Fitting a minibinder to a bacterial cupin domain

How can a small helical protein grip a surface made mostly of loops, where hydrophobic side chains lie among charges of both signs? Covering the hydrophobic groups is favorable, but stripping water from their charged neighbours is costly unless they find new partners. Our target, a bacterial cupin type-2 domain-containing protein, poses this problem to a 94-residue minibinder.

Target sequence: MLTKVNVVNEVNALGQLFVYKKIARLNEHVLSVVQVENRTLDFHVHDLSDELFYVIEGSFELETKEGLTKVNQGEFIIVPRNTPHRPVVGKLTKFLMIELEGTLNKENSGDLYED

Starting binder: SRELEERLKRELERRYERMFDAYLDLFEWYARRGRLATFFAPEHPLHRLYEELVREGASPEEIERRLKERIRRRFRRAFERDLRELRRRLRALQ

Predicted starting complex, target first:
């Protein structure tokens, strides 16, 4: 039996900011939704996975060495593996994220530099 | 097996080395432009260290050196944590 997923309903049902919810798996990739507001995340890098950020609602900027790239509603950006980056988010933005399993939600991935 | 574990360990080391090198390249890019004040998010422990070093009058070179050492240590700890998890999973397959 095939199961469809409404991405907008899934992200709108989130009760918290900054919490990733896995909504599907496609082969080794995980599709997740998250909402973020008024946050500049820490730089982080993934060596095995490219990372796709699709904007369901809102807009954000992705910061890399090349500067800031604005990504608007209905657009996506793919960050190649081995590319340090951080999302810069002002207004409430709702994302669909796609990457290899284990990339995104491993304890704030790039933030695991704790002493 | 021991051979499998060692191969997987070396692979994990190479992965962390690549990630560390990429991160450090970005850090050095910010340092060369005098922008280390914005490199770490405000709540990051290393942002606090940056502020402390500036307050103490450390040179830009000393600030960069101190922060690089802390970055290297943090990547090493992340590697060690993932290595422990790798070993745990390998034991569970026996």
């Amino acid at each position: 039996m095939l199961t469809k997923v409404n991405v907008v309903n899934e992200v709108n049902a989130l009760g918290q900011l900054f919490v990733y919810k896995k909504i599907a798996r496609l082969n080794e990739h995980v599709l997740s939704v998250v909402q973020v507001e008024n946050r500049t995340l820490d730089f982080h890098v993934h060596d095995l996975s490219d990372e796709l950020f699709y904007v369901i609602e809102g807009s954000f900027e992705l910061e890399t060495k090349e500067g800031l790239t604005k990504v608007n509603q209905g657009e996506f950006i793919i960050v190649p593996r081995n590319t340090p980056h951080r999302p810069v988010v002002g207004k409430l933005t709702k994302f669909l994220m796609i990457e290899l399993e284990g990339t995104l939600n491993k304890e704030n991935s790039g933030d695991l530099y704790e002493d | 097996s021991r051979e499998l574990e060692e191969r997987l360990k070396r692979e994990l080391e190479r992965r962390y080395e690549r990630m560390f090198d990429a991160y450090l390249d970005l850090f050095e890019w910010y340092a060369r432009r005098g922008r280390l004040a914005t490199f770490f998010a405000p709540e990051h422990p290393l942002h606090r260290l940056y502020e402390e070093l500036v307050r103490e009058g450390a040179s830009p070179e000393e600030i960069e050196r101190r922060l690089k050492e802390r970055i290297r240590r943090r990547f090493r700890r992340a590697f060690e944590r993932d290595l422990r998890e790798l070993r745990r999973r390998l034991r569970a397959l026996q």

All structures here are predicted, and effects on binding are computed from them, not measured.

At the start, binder helix 1 runs from the target's Asp47 past Val45 and Pro84 to Phe43 and Lys65. Helix 2 and the following loop meet target Asp42, Phe43 and Arg86, while helix 4 lies against the target's tail, Tyr113 to Asp115. Each mutant is made from the baseline, the best binder so far.

Problem: What does F39R/P45H, in helices 2 and 3, do to the starting design?

Solution: The modelled interface deteriorates severely. Binder Phe39 originally rests against target Phe43, its backbone hydrogen-bonded to target Arg86, while binder Pro45 has no lasting contact. The mutant cannot be placed reliably. Losing the aromatic pairing is a plausible cause, though the mutations are not separated.

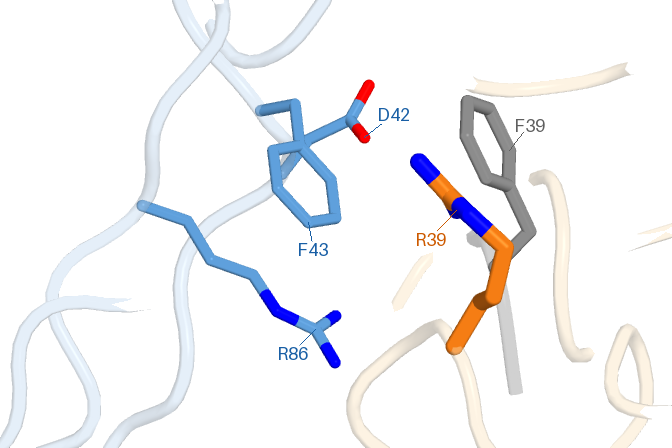
F39R beside target Asp42, Phe43 and Arg86, with the old side chain gray, the new one orange and target residues blue. Dashes in these pictures mark polar contacts in a single prediction; the discussion ignores those that don't recur across predictions.

Problem: How does R70E/D82L, which alters two charges on helix 4, fare?

Solution: Predicted affinity is essentially unchanged. Binder position 70 gives up a glancing contact with target Asp115, while Leu82 reaches target Glu107. New hydrogen bonds from helix 1 bring no net benefit, and the baseline stays.

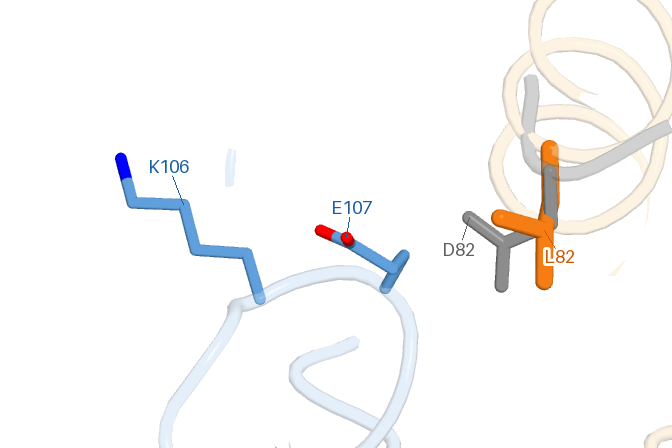
D82L with target Lys106 and Glu107.

Problem: What follows from R15I/F75Y, in helices 1 and 4?

Solution: The modelled interface is about as good as before, so neither mutation is kept. Binder Ile15 loses arginine's salt bridge but still lies against target Asp47 and Leu48. Binder Tyr75 only grazes target Val45, whereas phenylalanine met target Tyr113. In this pairing, the salt bridge appears dispensable.

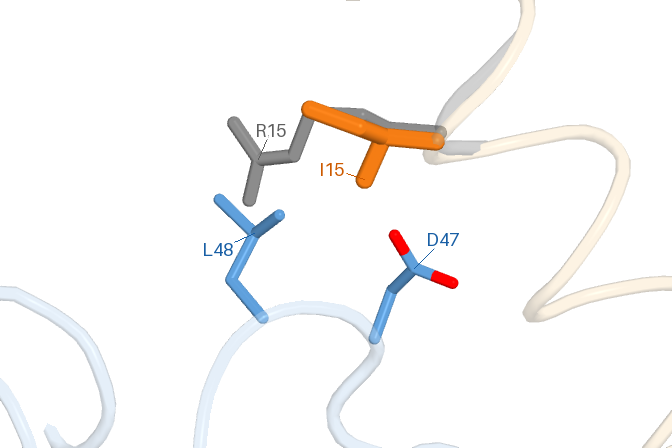
R15I with target Asp47 and Leu48.

Problem: Does lengthening an acid on helix 4, D82E, matter?

Solution: Predicted affinity holds roughly level, and the baseline stands. Neither side chain engages the target consistently.

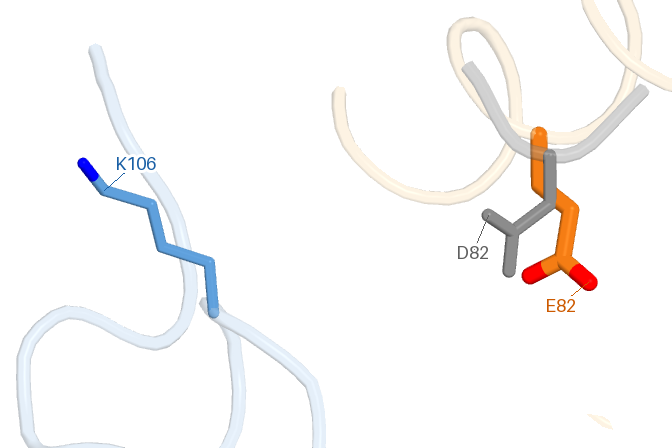
D82E near target Lys106.

Problem: What happens when Y16R puts another positive charge on helix 1?

Solution: Predicted affinity increases, and this mutant becomes the baseline. Binder Tyr16 had no regular partner, whereas Arg16 forms a salt bridge with target Asp47, and binder Arg18 loses its own. The acid may be better served from position 16.

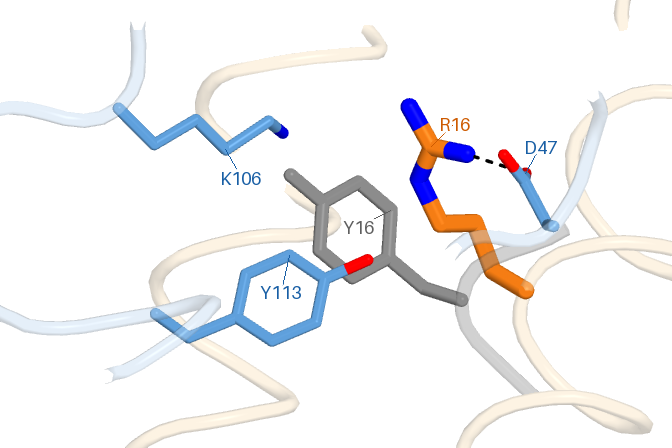
Y16R with target Asp47, Lys106 and Tyr113.

Problem: What about reversing the neighbouring charge with R15D?

Solution: This is predicted to weaken binding greatly. Binder Arg15 paired with target Asp47 and touched Leu48 beside it. Aspartate loses both interactions and presses a negative charge against that acid, so repulsion is the likely cause.

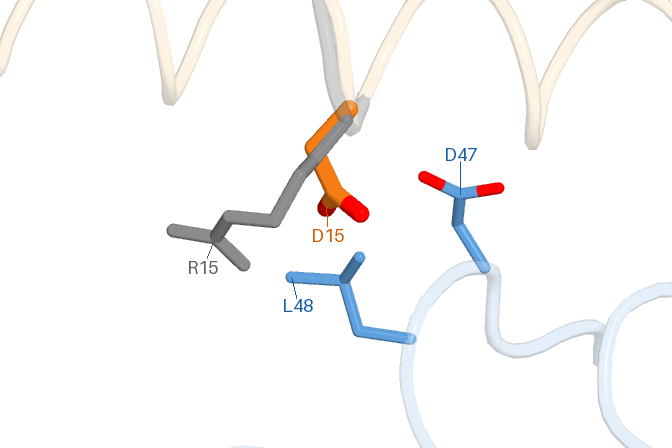
R15D with target Asp47 and Leu48, the old binder overlaid on the new pose.

Problem: How does F40I, a hydrophobic swap in the loop after helix 2, turn out?

Solution: Predicted affinity is far lower. Binder Phe40 only brushes target Asp42, yet with isoleucine the whole binder shifts. Its Arg16, Ala41 and Phe75 lose their links to target Asp47, Asp42 and Tyr113 respectively, although its Tyr23 gains contacts. The ring may support the loop's shape.

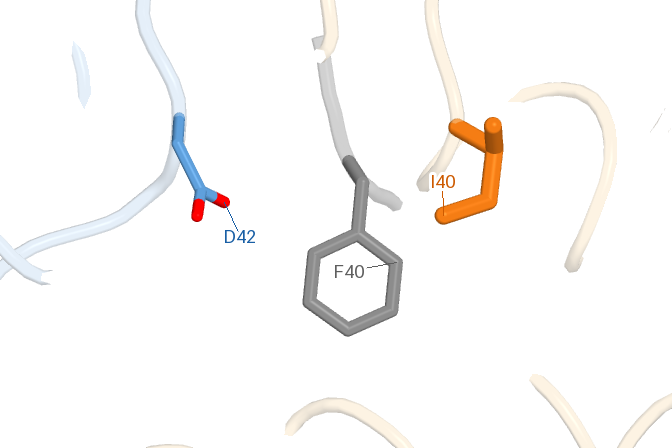
F40I beside target Asp42.

Problem: What do two amides, F39N/E43Q, do in helix 2 and the adjoining loop?

Solution: The modelled interface deteriorates badly, leaving no trustworthy pose. Binder Glu43 had no stable partner, so suspicion again falls on removing Phe39 from its place against target Phe43, though that change is not tested alone.

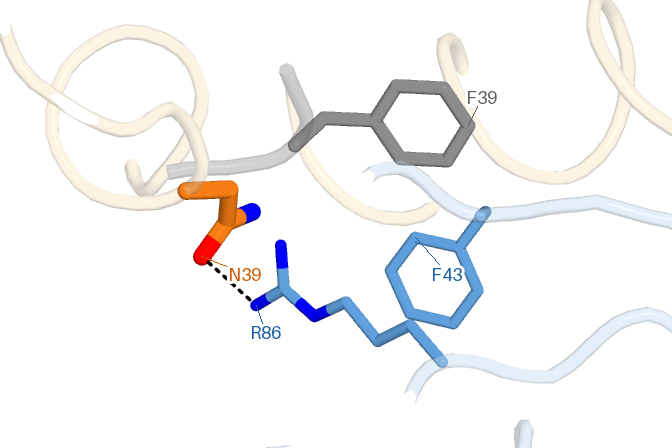
F39N with target Phe43 and Arg86.

Problem: How does the design respond to M19N/Y30A, both in helix 1?

Solution: Predicted affinity decreases sharply. Binder Met19 touched target Val45, His46, Asp47 and Leu112. Asparagine hydrogen-bonds to the Val45 backbone but no longer reaches His46 or Leu112. Binder Ala30 loses tyrosine's contact with target Phe43 and its hydrogen bond to target Glu63. Either loss could be responsible.

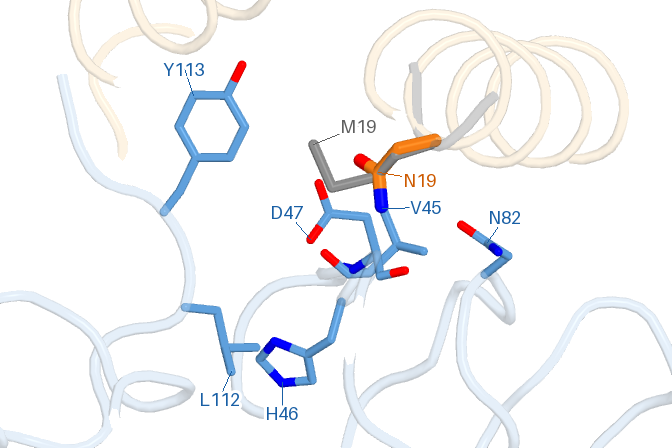
M19N among target Val45, His46, Asp47, Asn82, Leu112 and Tyr113.

Problem: What comes of removing a methyl group from helix 4 with A78G?

Solution: The modelled interface improves, and A78G joins Y16R in the baseline. Neither residue contacts the target steadily. However, binder Phe75 now meets target Val45 and binder Arg77 hydrogen-bonds to the backbone of target Asp115, while the Arg16 salt bridge disappears. Glycine may let the helix settle differently.

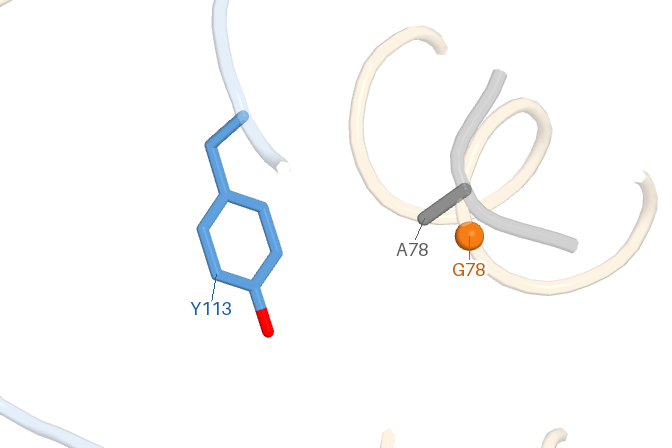
A78G near target Tyr113.

Problem: What is the effect of M19L, a branched replacement in helix 1?

Solution: Predicted affinity is much lower. Binder Leu19 still touches target Val45, His46 and Asp47, but the backbone hydrogen bond to target Asn82 goes, and binder Tyr23 and Phe75 both leave Val45. Methionine's flexible, unbranched chain probably fits this spot better.

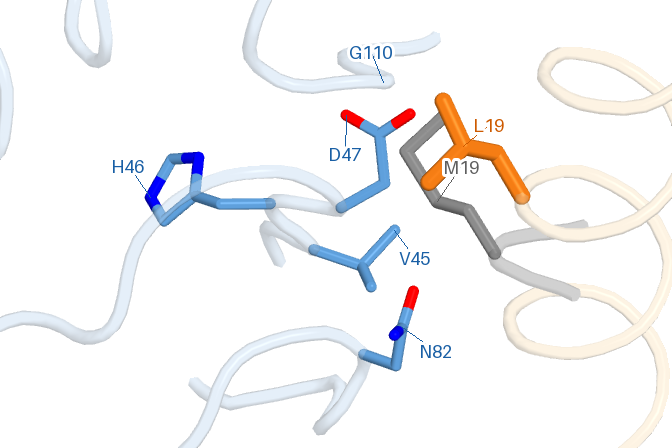
M19L among target Val45, His46, Asp47, Asn82 and Gly110.

Problem: What if R16Y now restores the original tyrosine in helix 1?

Solution: The reversal is predicted to weaken binding. Direct contacts do not explain this, since binder Arg16 now sits near the like-charged target Lys106 and tyrosine finds no partner. The cost may be indirect: binder Tyr23 leaves target Val45, and binder Arg77 leaves target Asp115.

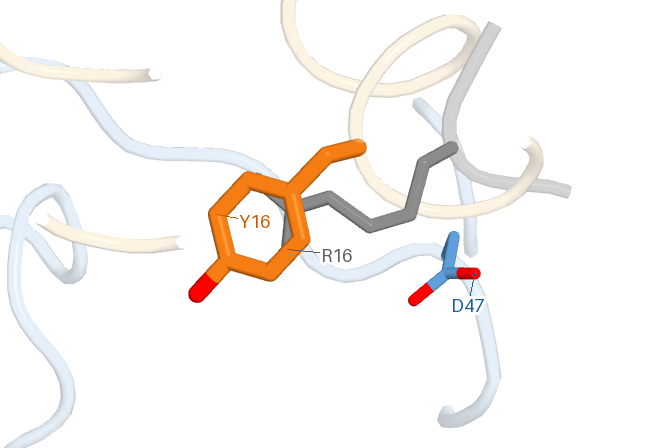
R16Y with target Asp47.

Problem: How does A22P, within helix 1, fare?

Solution: Predicted affinity decreases. Like alanine, proline touches target Pro84, but binder Met19, Leu26 and Phe75 lose contact with target His46, Pro84 and Val45 respectively. Lacking a backbone amide hydrogen, proline probably distorts the helix.

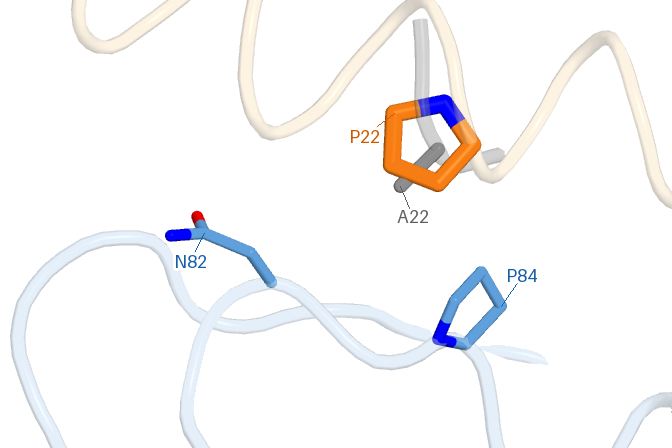
A22P beside target Asn82 and Pro84.

Problem: What does R73L, trading a charge for a hydrophobic group on helix 4, do?

Solution: The modelled interface deteriorates. Binder Arg73 only skims target Asp115, but leucine loses even that, and binder Arg77 no longer lies against it. Positive charge here may help hold the acidic tail.

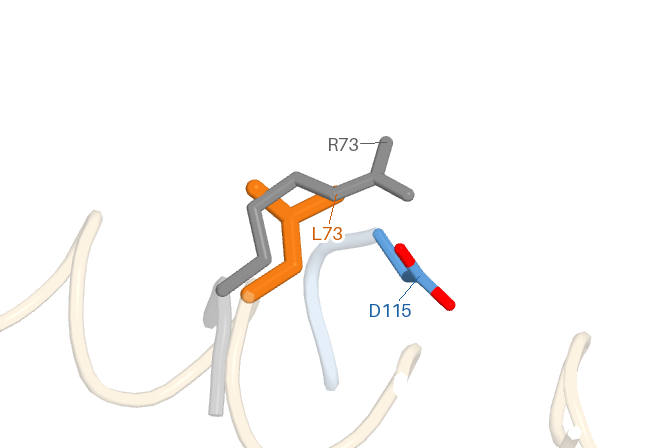
R73L with target Asp115.

Problem: What results from R15Y/R70K, in helices 1 and 4?

Solution: The pair is predicted to weaken binding substantially. Binder Tyr15 still touches target Asp47 but loses the salt bridge and the contact with target Leu48. Binder Lys70 fails to keep the bridge that arginine makes to target Asp115 in this baseline. The binder shifts, and neither mutation can be blamed alone.

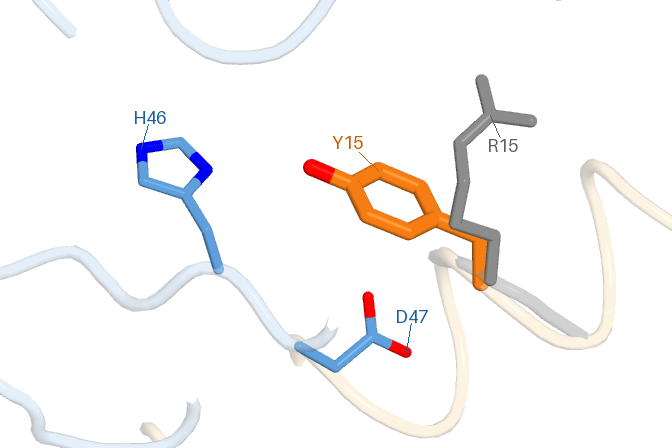
R15Y with target His46 and Asp47, the old binder overlaid on the new pose.

Problem: Where does D82P, in helix 4, lead?

Solution: Predicted affinity is lower. Binder Asp82 now lies near the like-charged target Asp47 but also forms a salt bridge with target Lys106. Proline removes both interactions and may disturb the helix, as binder Phe75 leaves target Val45.

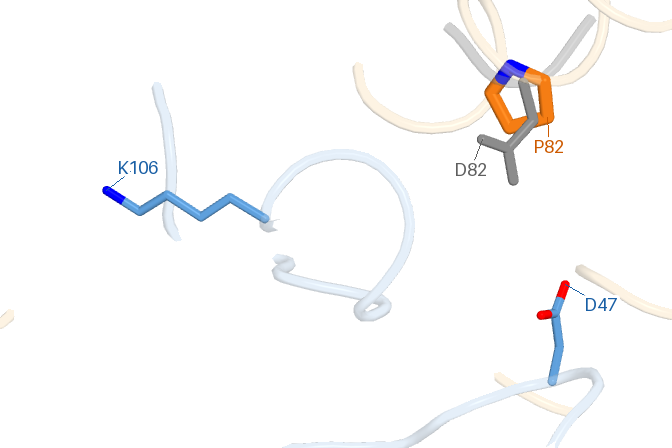
D82P with target Asp47 and Lys106.

Problem: How does an aromatic ring on helix 4, R70Y, affect the design?

Solution: Predicted affinity decreases. Tyrosine loses the salt bridge to target Asp115, and binder Arg77 releases that residue too, suggesting that these arginines hold the tail together.

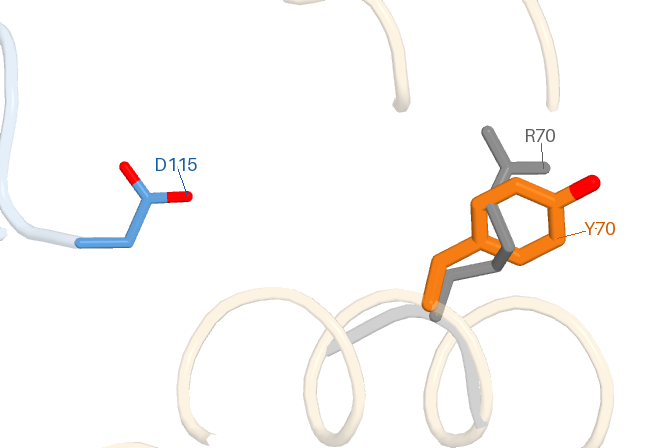
R70Y beside target Asp115.

Problem: What happens with E43R/R74Y, in the loop after helix 2 and in helix 4?

Solution: The modelled interface improves, and both mutations enter the baseline. Binder Tyr74 lies against target Leu112 and Tyr113, where arginine reached only Tyr113. Binder Arg43 replaces a salt bridge to target Arg39 with a close like charge. The added packing plausibly outweighs that repulsion, but neither mutation is tested separately.

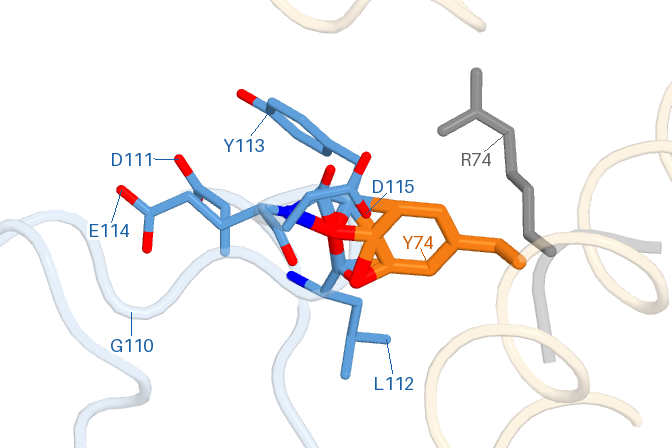
R74Y along the target's tail, Gly110 to Asp115.

The best design overall carries Y16R/E43R/R74Y/A78G. Its interface is confidently modelled, and its predicted affinity is far higher than the starting binder's.

Final binder: SRELEERLKRELERRRERMFDAYLDLFEWYARRGRLATFFAPRHPLHRLYEELVREGASPEEIERRLKERIRRYFRRGFERDLRELRRRLRALQ

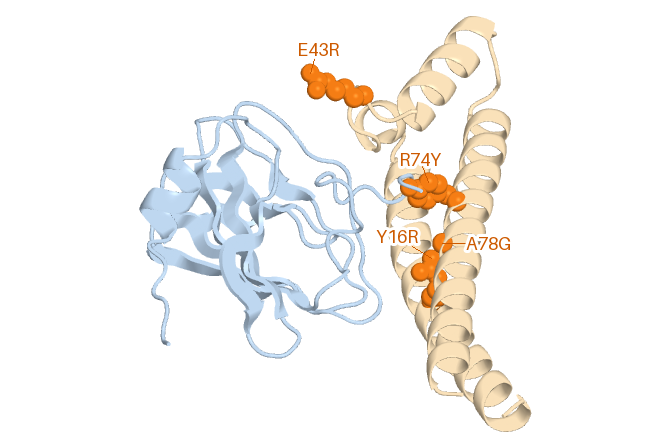
The final complex, with the target pale blue, the binder pale orange and side chains that differ from the start as orange spheres.

For this target, the predictions favor a hydrophobic centre covering its Phe43, Val45 and Pro84. On the binder, that means flexible methionine at 19, small alanine at 22, leucine at 26 and aromatic rings at 23, 30, 39 and 75, with Phe40 apparently supporting the loop. Single mutations back Met19, Ala22 and Phe40, while the others rest on contacts or paired mutations.

Around that centre, the predictions favor arginine at binder position 16, arginine or possibly isoleucine at 15 facing target Asp47, and arginines at 70 and 73 near target Asp115. They also favor binder Gly78 and, at least alongside Arg43, Tyr74 against the target's tail. They disfavor an acid at binder position 15, leucine at 19, isoleucine at 40, proline within helices 1 and 4, and probably polar replacements for Phe39.